Mutations in a minibinder designed against Cas2

The target is the CRISPR-associated endonuclease Cas2 from Deinococcus lacus, possibly a single domain of the protein. The binding site spans helices, strands and loops, and the binder is a helical protein of 70 residues. All structures and outcomes here come from structure prediction, not measurement, and real binding may differ.

Target sequence: MNLYLVAYDISDDKARRRAVTLLSRRGVRIQRSVFEVLAYPAGLRRLLATLERLLGPEDSVVAYRLNAEREWVGVLLPELPEQRVSLL

Starting binder sequence: DPNLAKIMEGVVKDPNVSLESKEDLHEKYFTMILQAYKRAKKAGDKKAIKNLEKQLKEMKKLGEEIDKMS

Predicted complex (target, then binder):
């Protein structure tokens, strides 16, 4: 199972709230538009396909696989950090 | 409240379960434990929080076992 950083840029409020709901089920919100998600590659592809259906013409979603040496830190962090700056 | 990490341990050790099925169940059970953990934190249920953190740590170890199979 891999740790992914999923970031989005969604203009429509309804679509953005739906994306937050979907991503909150699968991971932890670490910034307003950034989630950490644990998934296998197939599970991530299904999640990204679902998110793609929410996107308008100028919207986007990107996913980055985080280093395998990094712990599953999303579970142990606050959903939104109280610190203004963090090095993870 | 079932111990999903214990159930998943049995799935990982079962040679009759395909690698794809182990991965699918691991992801499903991890998601269920994560959801329960978020609810327990919101409710301030310290006993449930401690139990679910233990299960999440065990699920991480089981993920490492599955990754060795691929």
């Amino acid at each position: 199972m891999n740790l992914y950083l999923v970031a989005y840029d969604i203009s429509d409020d309804k679509a953005r709230r739906r994306a937050v709901t979907l991503l909150s089920r699968r991971g932890v919100r670490i910034q307003r538009s950034v989630f950490e998600v644990l998934a296998y590659p197939a599970g991530l592809r299904r999640l990204l396909a679902t998110l793609e259906r929410l996107l308008g013409p100028e919207d986007s979603v990107v996913a980055y696989r985080l280093n395998a040496e990094r712990e599953w830190v999303g579970v142990l962090l606050p959903e939104l950090p109280e610190q203004r700056v963090s090095l993870l | 409240d079932p111990n999903l990490a214990k159930i998943m341990e049995g799935v990982v050790k079962d040679p009759n379960v395909s690698l794809e099925s182990k991965e699918d169940l691991h992801e499903k059970y991890f998601t269920m434990i994560l959801q329960a953990y978020k609810r327990a934190k919101k409710a301030g249920d310290k006993k449930a929080i401690k139990n679910l953190e233990k299960q999440l740590k065990e699920m991480k170890k089981l993920g490492e076992e599955i990754d060795k199979m691929s």

In the starting model, the binder's second helix lies along the target's Arg25, Arg26, Gly27, Leu38 and Tyr40, while its third helix reaches Met1, Glu71 and Trp72. Each round mutates the parent sequence, the best design so far, and is compared with it.

Round 1 changes binder threonine 31 to serine and lysine 60 to glutamine, and predicted affinity is higher. Thr31 only grazes target Arg25 and Arg26, whereas Ser31 hydrogen-bonds to the Arg25 backbone. Gln60 keeps the lysine's packing on target Glu71 and Trp72, and its amide, both donor and acceptor, adds hydrogen bonds to the backbone of Arg70 and Trp72. These gains may outweigh the loss of binder Lys38's salt bridge to target Glu79 and binder Gln35's hydrogen bond to Arg25. Both mutations enter the parent sequence.

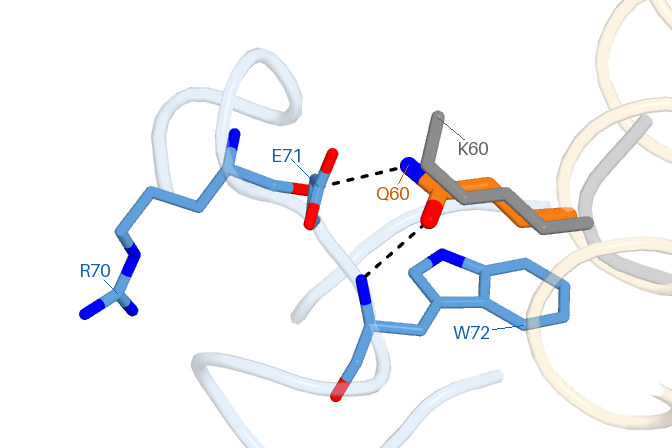
Lysine 60 to glutamine beside target Arg70, Glu71 and Trp72, with the old side chain gray, the new one orange and target residues blue. Here and below, any dashes link polar atoms that lie close in one sampled model; the text follows the consensus of the predictions, so the two can differ.

Round 2 takes glutamate 27 to tryptophan, leucine 34 to aspartate and lysine 57 to tyrosine, giving a much poorer predicted binder. In the parent, Glu27 forms salt bridges with target Arg26 and Arg46 and hydrogen-bonds to the Tyr40 backbone, Leu34 rests on Arg26 and Gly27, and Lys57 just brushes Val73. The variant cannot be placed reliably, perhaps because it both removes a paired charge and puts a charge at a packing position.

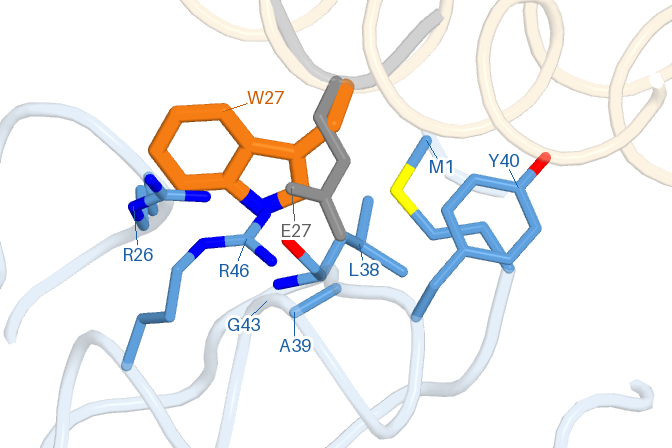
Glutamate 27 to tryptophan, overlaid on the parent pose near target Arg26, Tyr40 and Arg46.

In round 3, glutamate 27 to tyrosine and phenylalanine 30 to tryptophan make predicted binding far weaker. No dependable pose emerges. Tyrosine cannot replace the charge facing the target's arginines, and tryptophan may be too bulky where Phe30 sits against target Leu38 and Trp72.

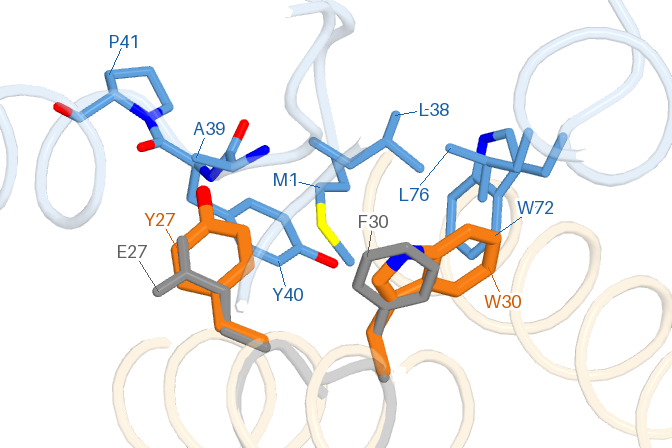
Glutamate 27 to tyrosine and phenylalanine 30 to tryptophan, overlaid on the parent pose near target Leu38, Tyr40 and Trp72.

Round 4 combines aspartate 24 to glutamine, glutamate 27 to leucine and glutamine 60 to serine, for a large predicted loss. The binding mode becomes uncertain. Asp24 and Glu27 both pair with target Arg46 in the parent, and both become neutral, while serine is probably too short for Gln60's backbone hydrogen bonds.

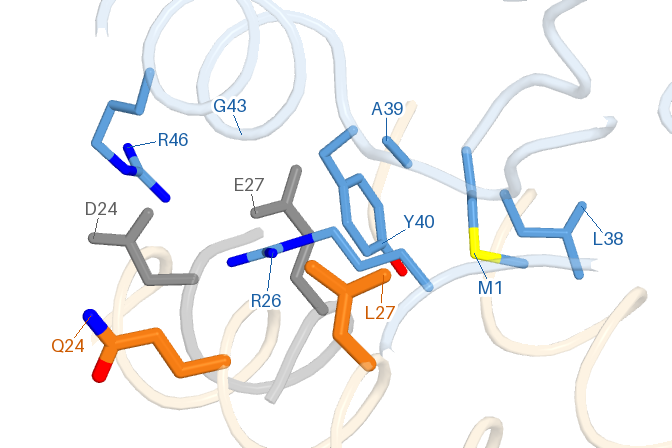
Glutamate 27 to leucine and aspartate 24 to glutamine near target Arg26, Tyr40 and Arg46.

With glutamate 27 to proline and serine 31 to proline in round 5, predicted affinity is much lower. The model settles on no clear arrangement. Proline offers neither Glu27's charge nor Ser31's hydroxyl for the target's Arg25 backbone, and it is likely to distort the second helix.

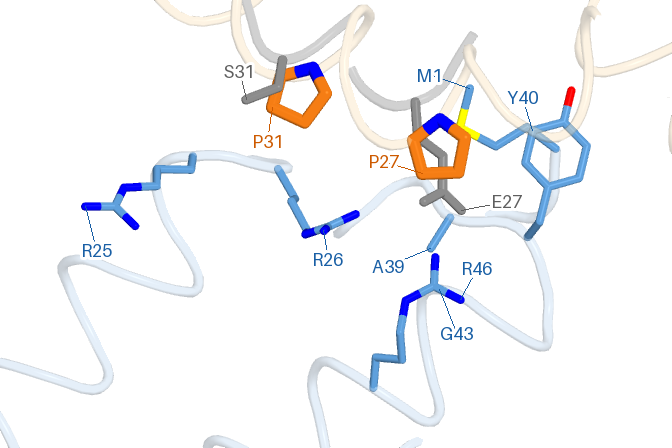
Glutamate 27 to proline and serine 31 to proline, overlaid on the parent pose near target Arg25, Arg26 and Arg46.

Round 6 changes glutamate 27 to phenylalanine, methionine 59 to alanine and isoleucine 66 to valine, and predicted binding is far weaker. Its placement is unreliable. Besides removing the acid at 27, it shortens Met59 and Ile66, which cover target Trp72 and Tyr40 respectively, so both charge pairing and packing may suffer.

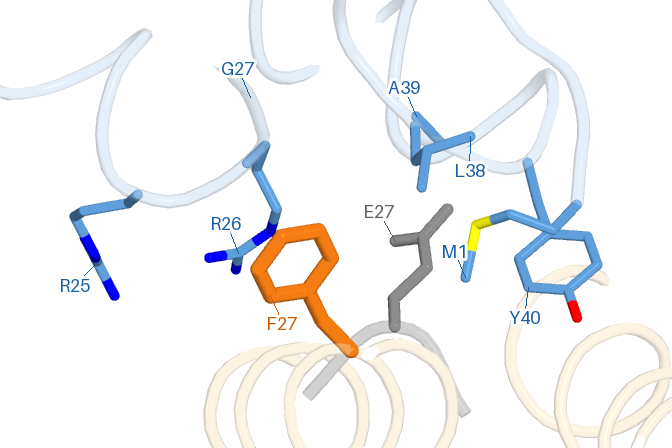
Glutamate 27 to phenylalanine near target Arg26, Ala39 and Tyr40.

Round 7, glutamate 23 to valine with glutamine 60 to tyrosine, yields a much poorer predicted binder. Val23 still lies against target Tyr40. Tyr60 retains contact with Trp72 but loses Glu71 and the backbone hydrogen bonds, and binder Asp24 no longer pairs with Arg46. Ring packing seems a poor exchange for these polar contacts, although the mutations are not tested separately.

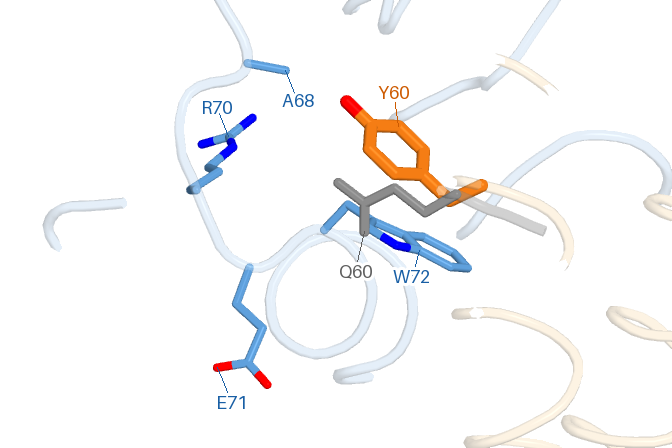
Glutamine 60 to tyrosine beside target Arg70, Glu71 and Trp72.

In round 8, phenylalanine 30 to tyrosine and leucine 34 to methionine bring a large predicted loss. The binder shifts on the target. Tyr30 touches target Met1 and Leu38 but leaves Trp72, and Met34 finds no lasting contact in place of Arg26 and Gly27. Even conservative changes here appear to upset a close nonpolar fit.

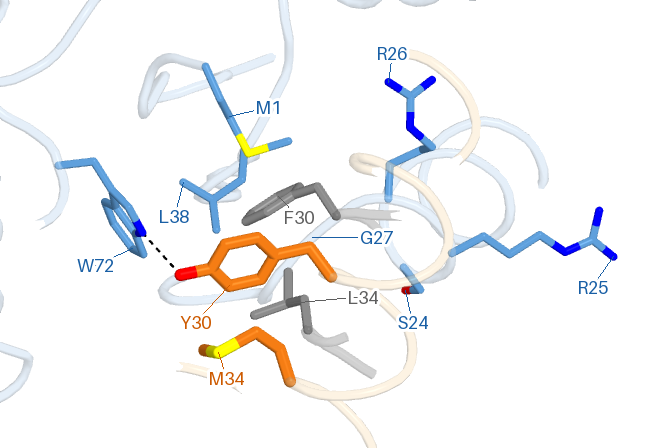
Phenylalanine 30 to tyrosine and leucine 34 to methionine near target Gly27, Leu38 and Trp72.

Round 9 introduces glycine 63 to serine, isoleucine 66 to leucine and aspartate 67 to glutamate, and predicted binding is stronger. Gly63 hardly reaches the target, but Ser63 hydrogen-bonds to the Met1 backbone and packs against Trp72. Glu67 gives up the aspartate's bond to that same backbone, and Leu66 draws away from target Tyr40. Binder Glu27 gains contact with Met1, and Phe30 with Arg26. The serine is a plausible but unproven source of the gain, and all three mutations are carried forward.

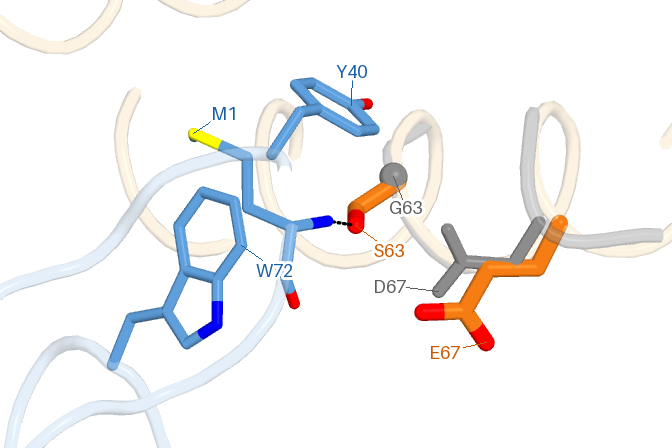
Glycine 63 to serine and aspartate 67 to glutamate near target Met1, Tyr40 and Trp72.

Round 10 pairs leucine 34 to threonine with methionine 59 to tryptophan, and predicted affinity is far lower. No trustworthy complex results. Threonine is shorter and more polar than Leu34, which now spans target Arg26, Gly27 and Leu76, and a rigid tryptophan may not fit where flexible Met59 meets Trp72.

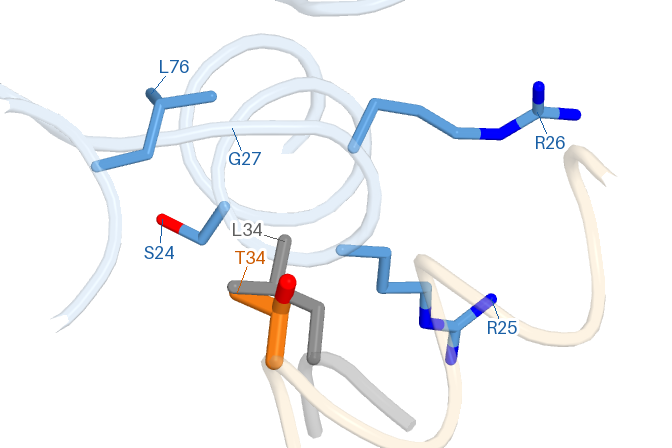
Leucine 34 to threonine near target Arg26, Gly27 and Leu76.

Aspartate 24 to glutamate, phenylalanine 30 to lysine and glutamine 60 to leucine make round 11 a much poorer predicted binder. Its position is unresolved. Glu24 preserves the charge facing target Arg46, but Lys30 brings a positive charge into the patch formed by Met1, Arg26, Leu38 and Trp72, and the Leu60 side chain cannot hydrogen-bond. These last two changes seem the likelier causes.

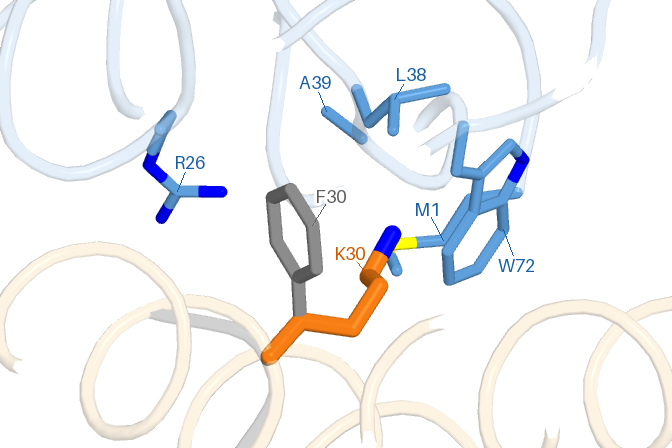
Phenylalanine 30 to lysine, overlaid on the parent pose near target Met1, Arg26, Leu38 and Trp72.

In round 12, glutamate 27 to tyrosine and glutamine 60 to valine leave predicted binding far weaker. The model finds no convincing fit, possibly because the second helix loses salt bridges to target Arg26 and Arg46 while the third loses hydrogen bonds to Arg70 and Trp72.

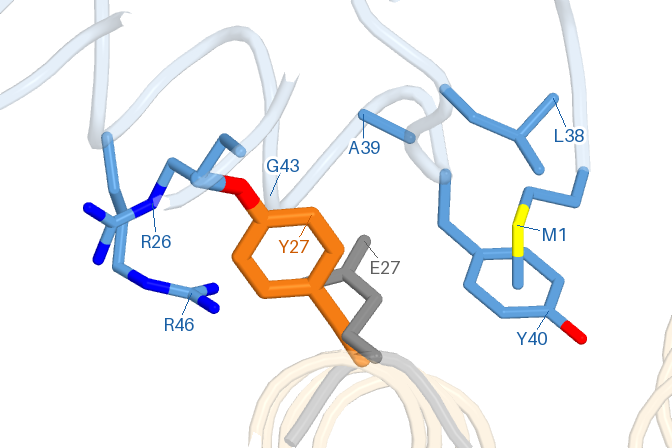
Glutamate 27 to tyrosine near target Arg26, Tyr40 and Arg46.

Round 13 changes glutamate 23 to lysine, tyrosine 37 to arginine and leucine 66 to glutamine, at a large predicted loss. In the parent, Glu23 leans on target Tyr40, Tyr37 covers Leu76, and Leu66 only skims Tyr40. The variant has no reliable pose, and its added positive charge may suit this arginine-rich site poorly.

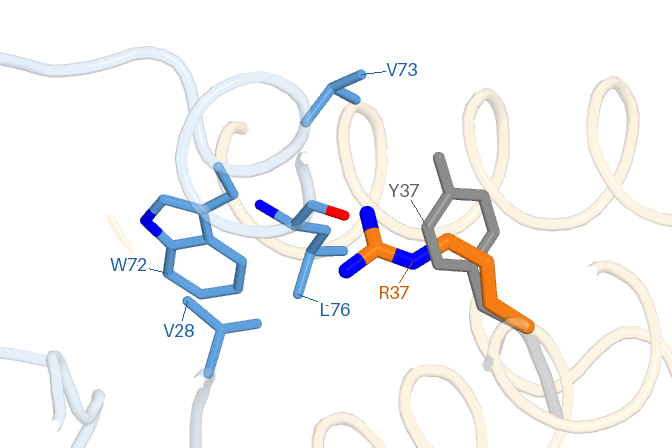
Tyrosine 37 to arginine, overlaid on the parent pose near target Val73 and Leu76.

With leucine 34 to glutamate and tyrosine 37 to leucine in round 14, predicted affinity is much lower. The complex is again poorly defined. Both original residues contact target Leu76, and a charged side chain together with a smaller one probably covers that nonpolar surface less well.

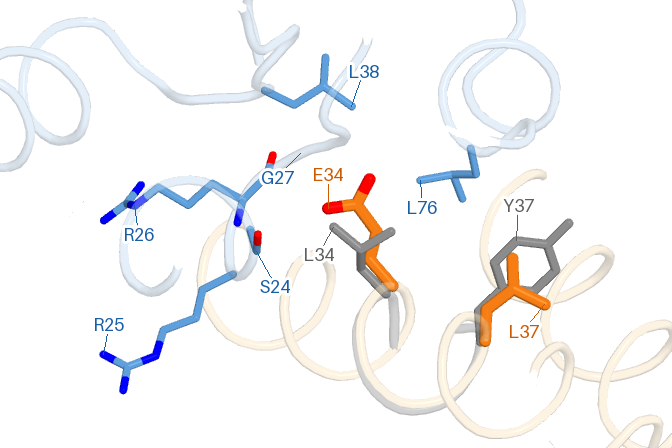
Leucine 34 to glutamate and tyrosine 37 to leucine, overlaid on the parent pose near target Arg26, Gly27 and Leu76.

Round 15 takes leucine 34 to phenylalanine and glutamine 60 to histidine, producing a far poorer predicted binder. Phe34 meets target Val28 instead of Arg26, Gly27 and Leu76. His60 only grazes Leu76, with none of the glutamine's hydrogen bonds. Binder Phe30 also parts from Arg26, and Met59 from Trp72, suggesting that the new rings disturb neighboring packing.

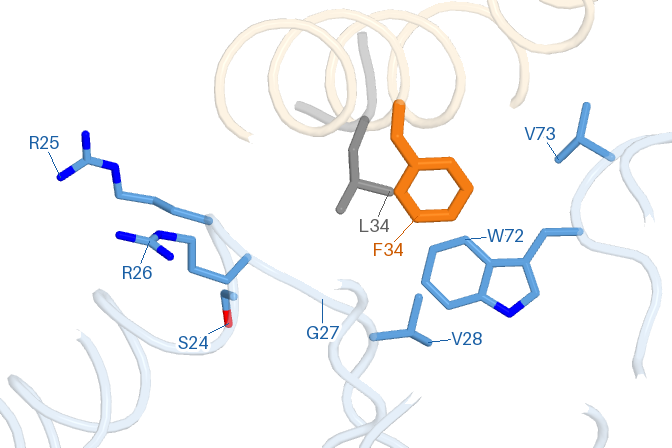
Leucine 34 to phenylalanine near target Arg26, Gly27 and Val28.

In round 16, glutamine 35 to methionine and glutamate 67 to methionine give a predicted gain. Gln35 makes only slight contact with target Arg25, and Glu67 with Met1. Met35 now packs along Arg25, and Met67 against Tyr40. Long, flexible nonpolar side chains plausibly suit the arginine's hydrocarbon stem and the tyrosine ring, though their shares of the gain are unknown. Both join the parent sequence.

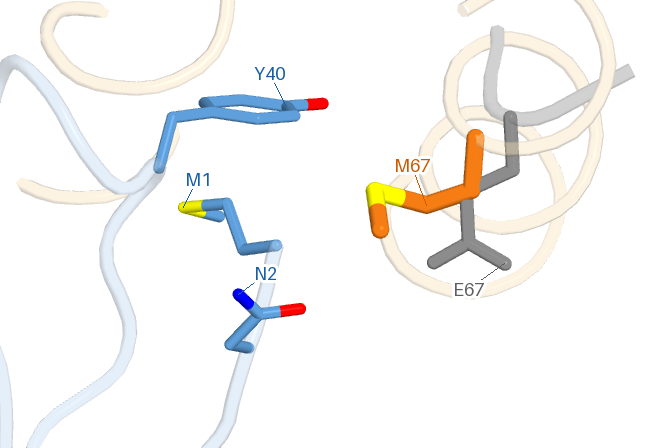
Glutamate 67 to methionine near target Met1, Asn2 and Tyr40.

Round 17 combines glutamate 27 to valine with leucine 66 to phenylalanine, and predicted binding is much weaker. No credible pose is obtained. Leu66 has little contact with target Tyr40 to lose, so the missing salt bridges at 27 are the likelier explanation, consistent with every earlier replacement of that glutamate.

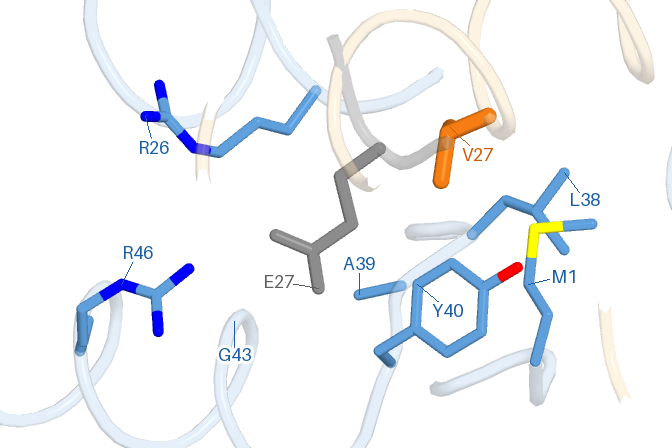
Glutamate 27 to valine near target Arg26, Tyr40 and Arg46.

Glutamate 23 to lysine, aspartate 24 to serine and methionine 59 to isoleucine, in round 18, leave predicted affinity far lower. Lys23 still rests on target Tyr40, but Ser24 loses the salt bridge to Arg46 and Ile59 loses Trp72, neither finding another stable partner. Binder Leu34 and Leu56 also separate from target Leu77 and Val73, respectively. New packing on Met1 and Tyr40 apparently does not compensate.

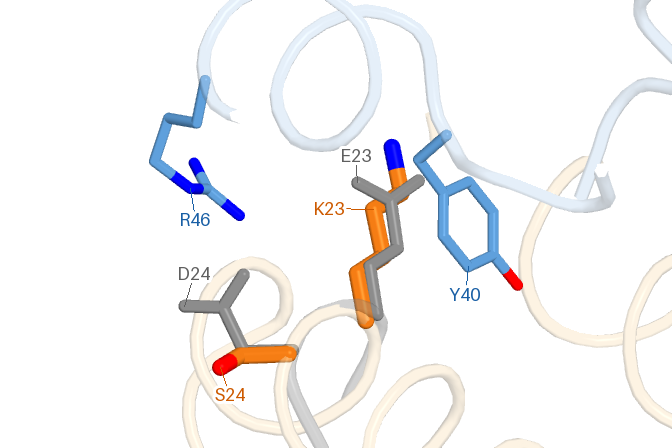
Glutamate 23 to lysine and aspartate 24 to serine near target Tyr40 and Arg46.

Round 19 changes phenylalanine 30 to threonine, serine 63 to glycine and methionine 67 to glutamate, and the result is a large predicted loss. Thr30 keeps target Met1 and Trp72 but no longer reaches Arg26 or Leu38. Gly63 lacks the serine's hydrogen bond to Met1 and its contact with Trp72, and Glu67 gives up the packing on Tyr40. Binder Met59 also leaves Trp72, so a thinner interface probably explains the result.

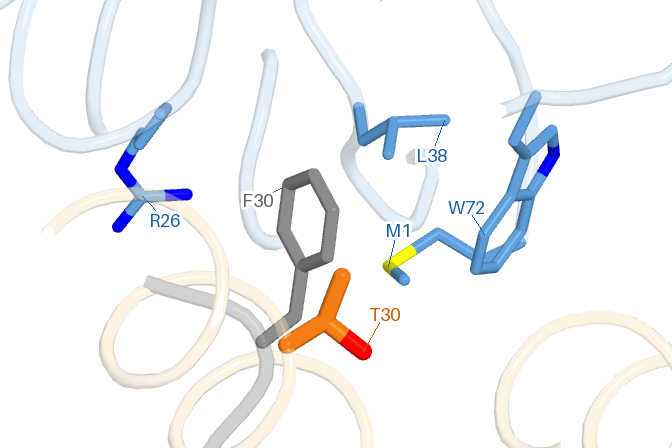
Phenylalanine 30 to threonine near target Met1, Arg26, Leu38 and Trp72.

The best design is the parent sequence established in round 16, a far better predicted binder than the start, with a confidently modelled interface. It differs from the start by Ser31, Met35, Gln60, Ser63, Leu66 and Met67.

Final binder sequence: DPNLAKIMEGVVKDPNVSLESKEDLHEKYFSMILMAYKRAKKAGDKKAIKNLEKQLKEMQKLSEELMKMS

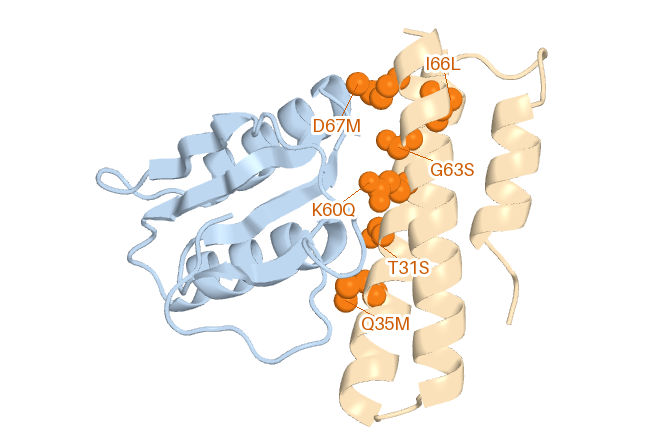
The final complex, with the target pale blue, the binder pale orange and side chains that differ from the start as orange spheres.

Because mutations are always made in groups, the preferences at single positions remain inferences. For this target, the predictions favor acids on the second helix: Glu27 between the target's Arg26 and Arg46, and Asp24 beside Arg46. They favor a fitted nonpolar center, with binder Phe30 against target Met1, Leu38 and Trp72, Leu34 over Arg26, Gly27 and Leu77, and Met59 on Trp72. Binder Tyr37 and Leu56 extend this packing to Leu77, while methionines at 35 and 67 cover target Arg25 and Tyr40.

The predictions also favor polar side chains that reach the target's backbone: Ser31 to Arg25, Lys38 to Ser24 and Gly27, Gln60 to Arg70 and Trp72, and Ser63 to Met1. They argue against removing the charge at binder position 27, changing the size or polarity of residues 30, 34 and 59, replacing Gln60 with a short, nonpolar or aromatic residue, placing proline in the second helix, or adding positive charge near the target's arginines.